# Side-chain replacements in a minibinder against a PaaI-like thioesterase

The binder covered a set of β-strands, their adjoining loops and part of a helix on the target, a bacterial acyl-coenzyme A thioesterase PaaI-like protein. This surface mixed hydrophobic side chains with charged ones. All structures and effects reported here were predicted by a model and remain unverified by experiment.

Target sequence: MSRVDPKSTKPSESFPDVRALLESIPYAVTIGVKPFFMGEEFTLILPYSQDNIGNPTLPALHGGCVGGMMEVCAIAQLIMSNPEGTYPKPIGINIDYLRRGKPVETYARAQIFKQGSRVANVRVRAWQENFDSPIATLHGHFLTT

Starting binder, 84 residues: HEEGLETVDVYLVRAALADINPEYANLDIAVELLQEALDEFIKEDGEGIASITVSKAKDRVVIRIRAKDPYKVGQRVISYIYRQ

Predicted starting complex, target first:
């Protein structure tokens, strides 16, 4: 189980409308990610559906879909950690695609490693069956002002 | 006294529940129907699960999972719920 920085507030208690949060993030609805909390760990699921994987507005429902999911996850986590801040803007993103995805659901979870005054350092895992064996990881720096 | 059991609470907010089934906007209905569904889930795939209890808190459903690996069970539970 991933850990959240001990200084952070409890996301499940401090941001009660996480669905509305996702609707405010570009491509979250189009990709089809859904939210839940595992304990206090905000988590996204991308349910596997043959009909919805080939969504016409996101024709690359493959590696790009996983990448988009991880970015949405990072942005959502950053907004929850500073809801009165500006919308996080990616400054630099590195994605490692570690394993090919199987035709099953995919999960993602972000962890804020460092949150400076203007820039946050976030890592995201995407996994299917085993959290400790992710199919992709994202390491990103975001402008959070 | 059961060794190896751990507990996790999995949360689903009202708005996310309503997207799954409009009746779930009423959390009393959501708790009742989800508890019935998850009781059936346990009959089908309950190895290592001691209990799954659905309750409500504020504007969300809380699914309390007591199991040997409740994080993996929680993932299967969430997948099961969103497939409906």
């Amino acid at each position: 189980m991933s850990r959240v920085d001990p200084k952070s507030t409890k996301p499940s208690e401090s941001f009660p409308d996480v669905r509305a949060l996702l609707e405010s993030i570009p491509y979250a609805v189009t990709i089809g990610v859904k939210p839940f909390f595992m304990g206090e760990e905000f988590t996204l699921i991308l349910p596997y559906s043959q009909d919805n994987i080939g969504n016409p507005t996101l024709p690359a429902l493959h590696g790009g879909c996983v990448g988009g999911m991880m970015e949405v996850c990072a942005i959502a986590q950053l907004i929850m950690s500073n809801p009165e801040g500006t919308y996080p803007k990616p400054i630099g993103i590195n994605i490692d695609y570690l394993r090919r995805g199987k035709p099953v659901e995919t999960y993602a979870r972000a962890q804020i490693f460092k949150q400076g005054s203007r820039v946050a350092n976030v890592r995201v895992r995407a996994w299917q069956e085993n959290f400790d064996s992710p199919i992709a990881t994202l390491h990103g720096h975001f402008l959070t002002t | 006294h059961e060794e190896g059991l751990e507990t996790v609470d999995v949360y689903l907010v009202r708005a996310a529940l309503a997207d799954i089934n409009p009746e779930y906007a009423n959390l009393d209905i959501a708790v009742e129907l989800l508890q019935e569904a998850l009781d059936e889930f346990i009959k089908e795939d309950g190895e290592g699960i001691a209990s799954i209890t659905v309750s409500k808190a504020k504007d969300r459903v809380v699914i309390r999972i007591r199991a040997k690996d409740p994080y993996k069970v929680g993932q299967r539970v969430i997948s099961y719920i969103y497939r409906q």

The binder's first strand paired with the target through backbone hydrogen bonds, from Asp9 to target Gly39 and from Tyr11 to target Phe37. Its first helix met target Arg19 and Pro35, while its third helix lay across a patch that included target Phe36, Met38, Ile45, Tyr107 and Trp127. Each step altered the running best, initially this design, and was compared with it.

## Step 1: p.Tyr71Met

With p.Tyr71Met, computed binding went down sharply. Tyr71, in the binder's third helix, had rested against target Met38, and the variant could not be placed reliably on the target. Methionine is hydrophobic but lacks tyrosine's ring and polar tip, so hydrophobicity alone was apparently insufficient here.

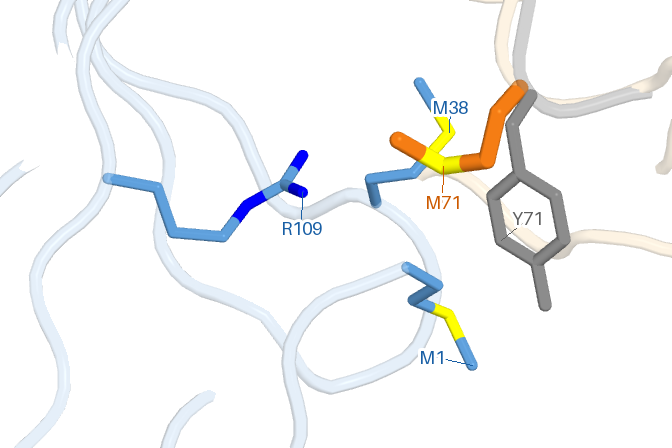
The p.Tyr71Met replacement is shown with the old side chain in gray, the new one in orange, and target Met1, Met38 and Arg109 in blue. Here and below, any dashes link polar atoms that lie close in one sampled model; the text follows the consensus of the predictions, so the two can differ.

## Step 2: p.Val8Ser

The replacement p.Val8Ser was expected to hurt binding severely. Val8, in the first strand, had also lain against target Met38, and no dependable complex emerged without it. A small, polar serine probably gave poorer cover to that nonpolar side chain.

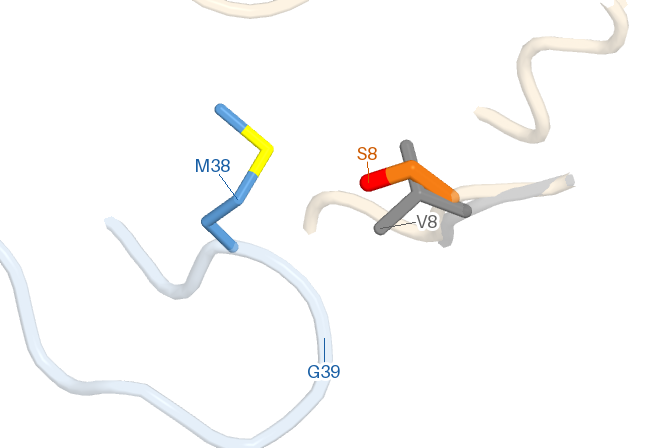
The p.Val8Ser site appears with target Met38 and Gly39.

## Step 3: p.Asp19Val, p.Ile78His and p.Tyr82His

Together, p.Asp19Val, p.Ile78His and p.Tyr82His sent computed binding far down, leaving the binder's position uncertain. Asp19 had formed a salt bridge with target Arg19, and Ile78 had contacted target Phe36 and Ile45. Tyr82 had covered target Lys34, Ile45 and Pro47 while hydrogen-bonding to the Pro35 backbone. Losing the charge pair or putting polar histidines on a largely hydrophobic patch could have been costly, but the effects were not separable.

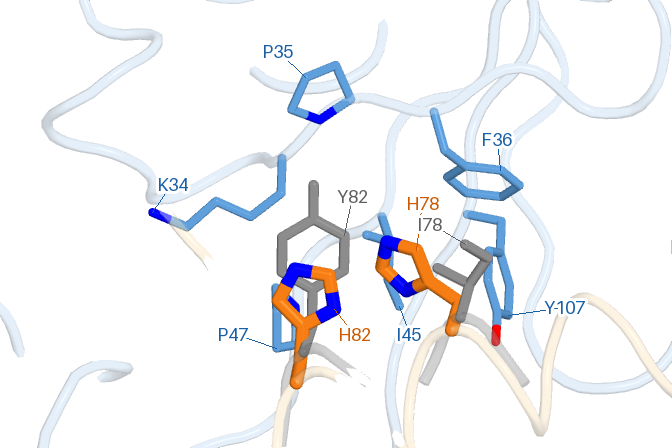
The p.Ile78His and p.Tyr82His sites appear with target Lys34, Pro35, Phe36, Ile45, Pro47 and Tyr107.

## Step 4: p.Tyr11Thr

Computed binding went up with p.Tyr11Thr, which entered the running best. Tyr11 had touched target Ser12, Phe37 and Gly39. Threonine kept the backbone hydrogen bond to Phe37 and leaned on target Phe15 instead. Binder Arg60 also settled against Phe15, giving up its hydrogen bond to the Ser12 backbone, and binder Asp19 gained a salt bridge with target Lys34. Threonine's β-branched shape suits strands, and its smaller size may have made room for Phe15.

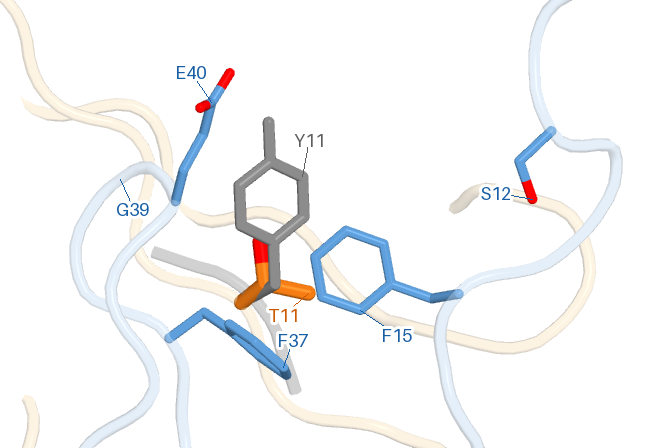
Target Ser12, Phe15, Phe37, Gly39 and Glu40 are drawn around p.Tyr11Thr.

## Step 5: p.Ser79Val

A large fall in computed binding followed p.Ser79Val. Ser79, in the third helix, had touched and hydrogen-bonded to target Glu105, whereas the variant had no trustworthy placement. Valine cannot donate that hydrogen bond and is a modest helix former, so it was probably a poor neighbor for the carboxylate.

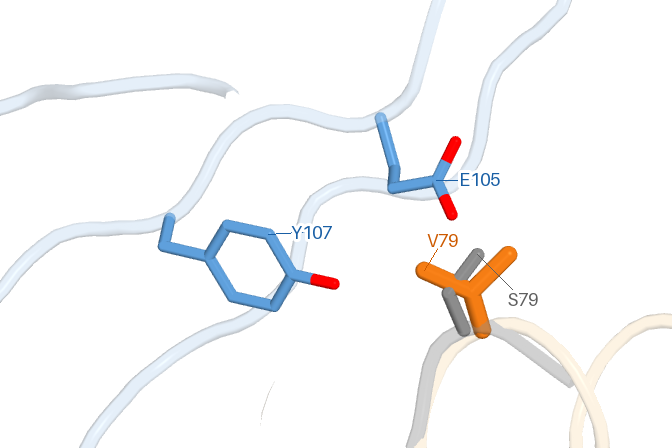
The p.Ser79Val site appears with target Glu105 and Tyr107.

## Step 6: p.Ala15Ile, p.Tyr71Arg and p.Ile78Met

The combination of p.Ala15Ile, p.Tyr71Arg and p.Ile78Met was expected to hurt greatly. Ala15 had sat against target Arg19, Tyr71 against target Met38, and Ile78 against target Phe36 and Ile45. The replacements added bulk, charge and flexibility, respectively, but without a reliable complex or separate variants, this step could not identify the cause.

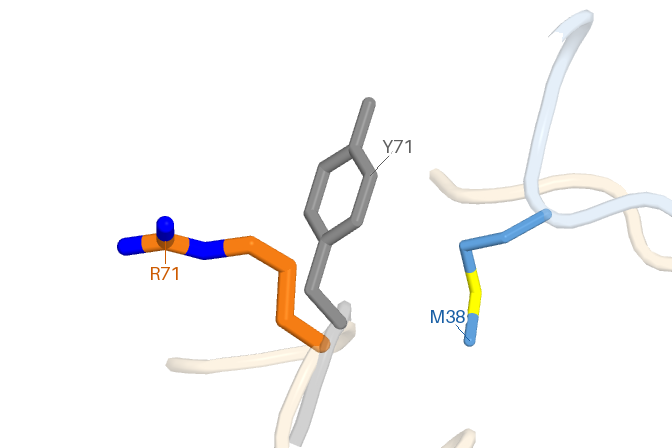
The p.Tyr71Arg replacement is drawn beside target Met38.

## Step 7: p.Tyr71Leu

After p.Tyr71Leu, computed binding went down steeply. Tyr71 had contacted target Met38, and the leucine variant found no well-defined position. As with methionine, a plain hydrophobic side chain did not stand in for tyrosine, suggesting that reach or a polar end mattered.

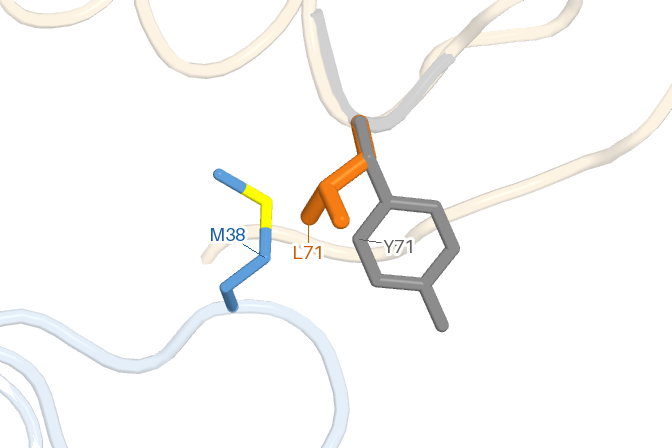
Target Met38 is shown with p.Tyr71Leu.

## Step 8: p.Asp19Leu, p.Lys58Ala and p.Gln75Met

Introducing p.Asp19Leu, p.Lys58Ala and p.Gln75Met drove computed binding far down. Leu19 touched target Arg19 and Lys34 but could not keep aspartate's salt bridges to them. Ala58 lost lysine's glancing contact with target Glu13.

Met75 retained glutamine's packing on target Tyr107 and Trp127 and its backbone hydrogen bond to Tyr107, and it also reached target Phe36 and Met38. However, the hydrogen bonds to Trp127 and to the backbone of target Gln128 and Glu129 disappeared. Extra hydrophobic contact seemingly did not repay the lost polar interactions, although no single replacement could be blamed.

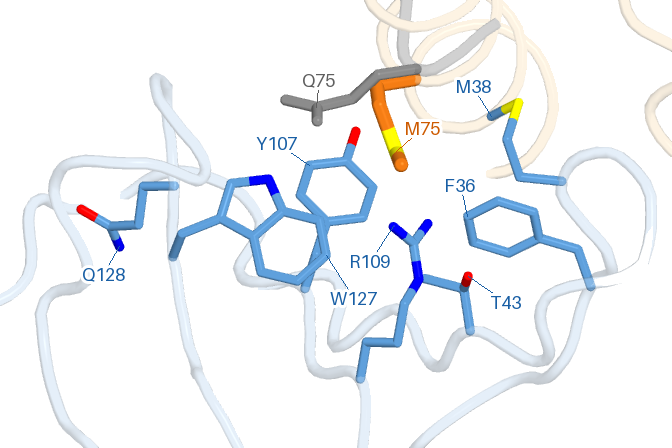
The p.Gln75Met site is shown among target residues including Phe36, Met38, Tyr107, Trp127 and Gln128.

## Step 9: p.Asp9Asn, p.Asp19Asn and p.Arg60Glu

Made jointly, p.Asp9Asn, p.Asp19Asn and p.Arg60Glu were expected to hurt badly, and the model could not settle on a complex. Asp9 had paired with the backbone of target Gly39, Asp19 had bridged to target Arg19 and Lys34, and Arg60 had rested on target Phe15. Neutralizing Asp19 was one plausible cause, but every replacement here altered a charge.

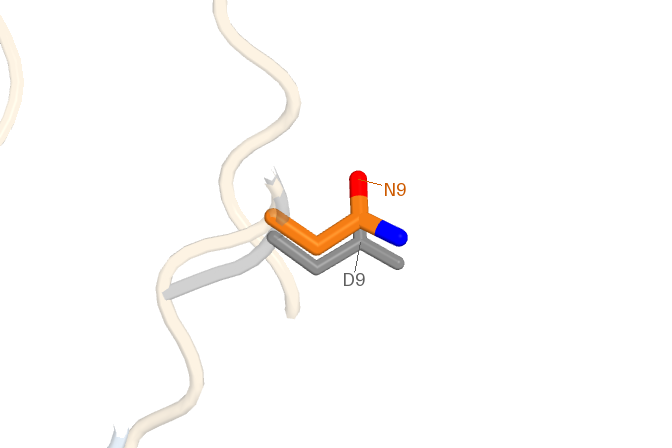
The p.Asp9Asn site is shown, with no target residue near enough to draw.

## Step 10: p.Arg83Glu

Computed binding dropped heavily with p.Arg83Glu. Arg83, near the end of the third helix, had no persistent target partner, and the variant's placement was unreliable, so contacts did not explain the loss. Repulsion from nearby target Glu105 was one possibility.

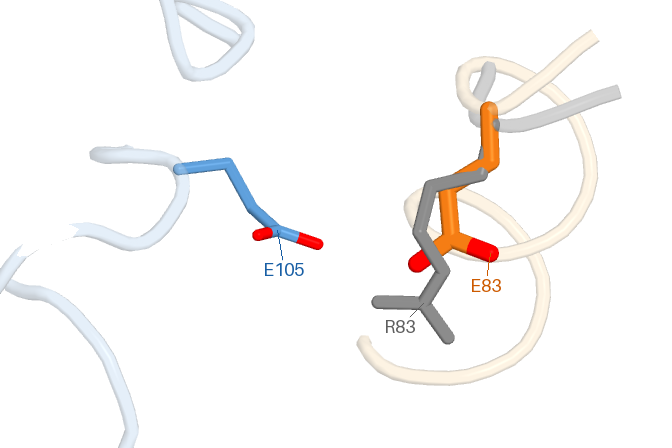
The p.Arg83Glu replacement is drawn with target Glu105.

## Step 11: p.Tyr71Arg

On its own, p.Tyr71Arg was expected to help, and it joined p.Tyr11Thr in the running best. Arginine preserved the packing on target Met38 and added a salt bridge with target Glu41, despite approaching the like charge of target Arg109. Its long stem and charged tip probably supplied a combination that methionine and leucine lacked. The loss in step 6 therefore appeared to depend on one or both of the accompanying replacements.

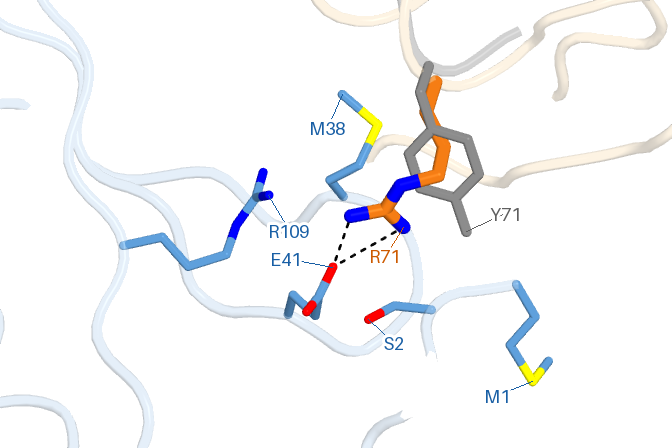
Target Met1, Ser2, Met38, Glu41 and Arg109 are drawn around p.Tyr71Arg.

## Step 12: p.Arg60Gly

With p.Arg60Gly, computed binding went down. Arg60, in the third strand, had lain against target Phe15, whereas glycine made no lasting target contact. Removing the side chain may have both uncovered the ring and loosened the binder's strand.

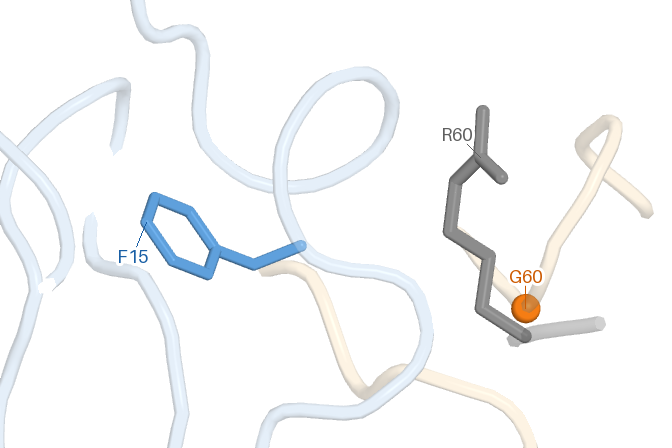
The p.Arg60Gly site appears beside target Phe15.

## Step 13: p.Asp9Asn

Taken alone, p.Asp9Asn was expected to hurt severely, and it yielded no credible bound arrangement. Asp9 had bonded to target Gly39 through backbone atoms, which asparagine shares, so the contacts did not account for this result.

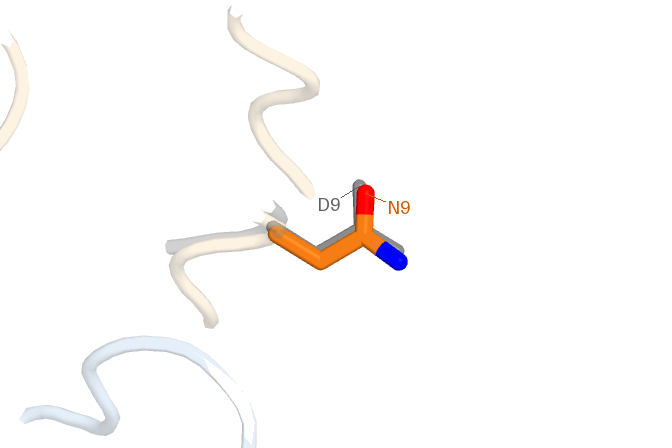
The p.Asp9Asn replacement is drawn without target residues, none being close enough.

## Step 14: p.Asp9Asn, p.Ala16Asp and p.Ser79Arg

When p.Asp9Asn, p.Ala16Asp and p.Ser79Arg were combined, computed binding went up, and all three were carried forward. Asn9 kept the backbone pairing with target Gly39. Asp16 retained alanine's contact with target Pro35 and added a salt bridge to target Arg19. Arg79 exchanged serine's hydrogen bond to target Glu105 for packing against it and a salt bridge with target Glu129. Elsewhere, the backbone of binder Ala15 gained a hydrogen bond to target Arg19, and binder Leu12 eased away from target Phe36.

Since p.Asp9Asn alone had been damaging, the new charge pairs were the likelier source of the gain, although neither was tested separately.

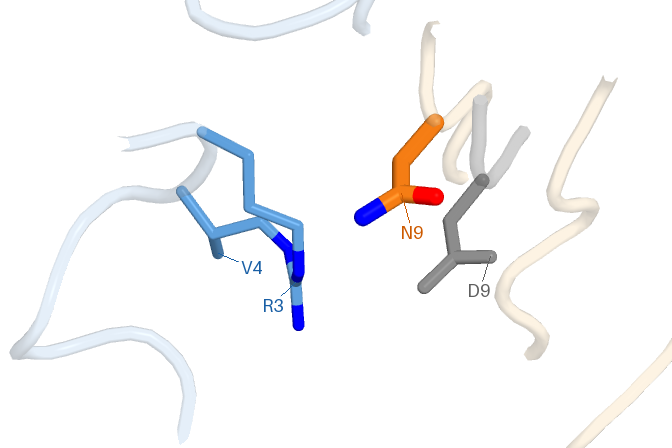
The p.Asp9Asn site appears with target Arg3 and Val4.

## Step 15: p.Leu12His

The replacement p.Leu12His was expected to hurt. Leu12, in the first strand, had only grazed target Phe36, while histidine packed against it. Binder Asp19 gained packing on target Lys34, binder Arg60 hydrogen-bonded to the backbone of target Phe15, and binder Arg71 was no longer close to target Arg109. Binder Val13, however, lost its contact with target Val18. That loss, or the cost of placing a polar ring in hydrophobic surroundings, may have outweighed the apparent gains.

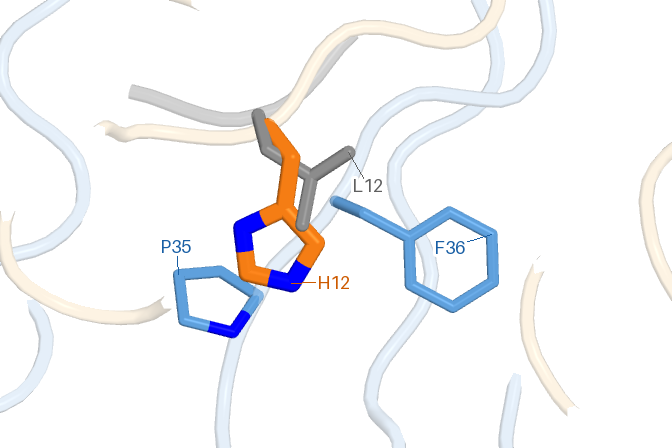
Target Pro35 and Phe36 are shown with p.Leu12His.

## Step 16: p.Arg60Val

Computed binding was essentially unchanged by p.Arg60Val, which was not retained. Arg60 by then only brushed target Pro16, whereas valine rested on target Phe15. Binder Val13 lost contact with target Val18, and binder Gln75 lost its backbone hydrogen bond to target Tyr107, so gains and losses may have cancelled. Unlike glycine, valine offered a packing surface and a preference for strands.

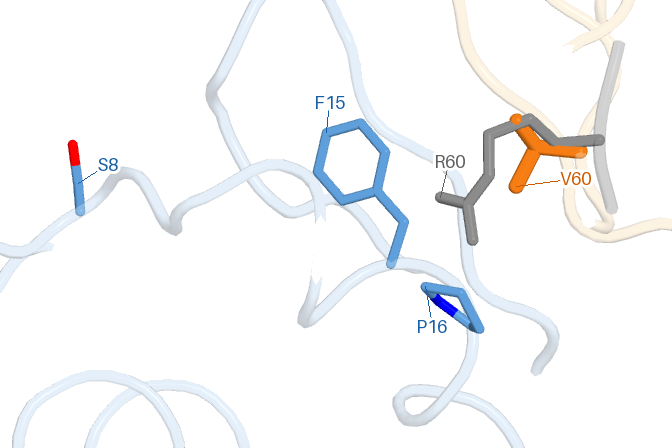
The p.Arg60Val site appears with target Ser8, Phe15 and Pro16.

## Step 17: p.Asp59Glu

The replacement p.Asp59Glu was expected neither to help nor to hurt, and the running best stood. Asp59, in a binder loop, had skimmed target Pro16, and glutamate held no consistent contact. Keeping the same charge at the rim of the interface probably disturbed little.

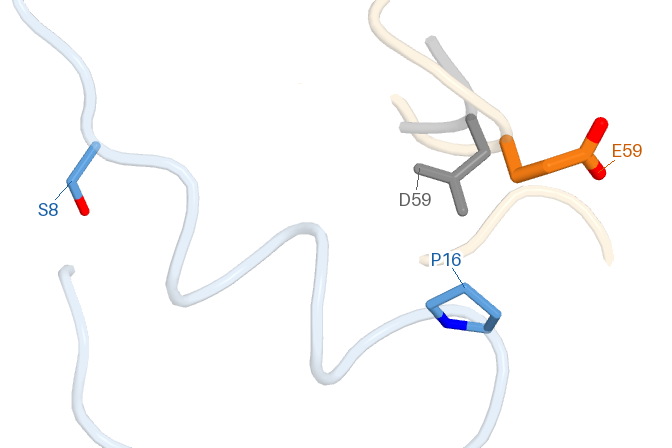
Target Ser8 and Pro16 are drawn with p.Asp59Glu.

## Step 18: p.Lys58Gln

After p.Lys58Gln, computed binding stayed about level, and lysine was kept. Neither side chain engaged the target steadily from this loop. Binder Val13 gained a contact with target Phe15, without evident benefit.

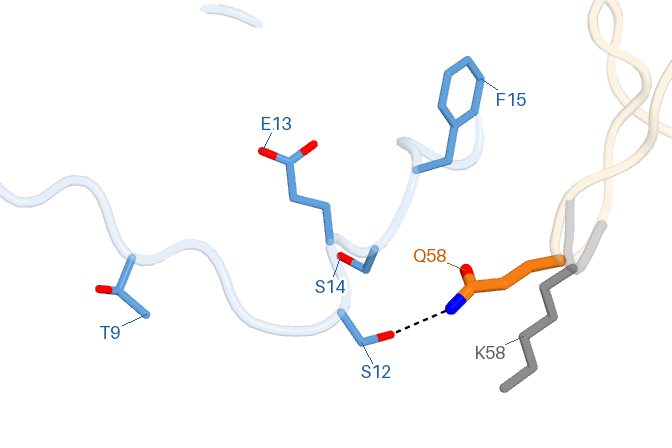
The p.Lys58Gln site appears with target Thr9, Ser12, Glu13, Ser14 and Phe15.

## The resulting design

The overall best was the design from step 14, carrying p.Asp9Asn, p.Tyr11Thr, p.Ala16Asp, p.Tyr71Arg and p.Ser79Arg. Its computed binding was far above that of the start, and its interface was predicted with confidence.

Final binder: HEEGLETVNVTLVRADLADINPEYANLDIAVELLQEALDEFIKEDGEGIASITVSKAKDRVVIRIRAKDPRKVGQRVIRYIYRQ

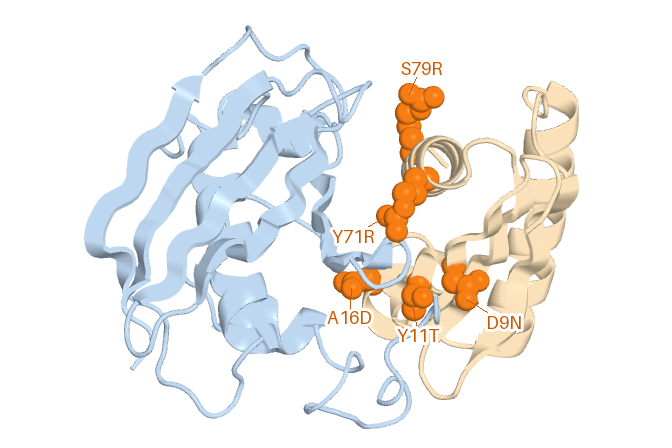
The whole final complex is shown with the target in pale blue, the binder in pale orange, and side chains that differ from the start as orange spheres.

## What the predictions favored

The predictions favored a first strand paired through binder positions 9 and 11 to the backbone of target Gly39 and Phe37, with threonine preferred over tyrosine at 11. Hydrophobic contacts flanked this pairing. Binder Val8 and Val10 covered target Met38, binder Ile78 met target Phe36, and binder Tyr82 lay on target Lys34, Ile45 and Pro47. Binder Gln75 combined packing with hydrogen bonds around target Tyr107 and Trp127.

Around that core, the predictions favored complementary charges. Aspartates at binder positions 16 and 19 faced the basic patch of target Arg19 and Lys34. Arginines at binder positions 71, 79 and 83 paired with target Glu41, Glu129 and Glu105, respectively. Binder loop positions 58 and 59 tolerated the mild changes tried, and position 60 accepted valine.

The single replacements to avoid, as modelled, were serine at 8, histidine at 12, glycine at 60, methionine or leucine at 71, valine at 79 and glutamate at 83. Asparagine at 9 was acceptable only alongside Asp16 and Arg79. Changes to binder Ala15, Asp19, Gln75, Ile78 and Tyr82 were tried only in combinations, all of them unfavorable, so the case for preserving each of these residues was less direct.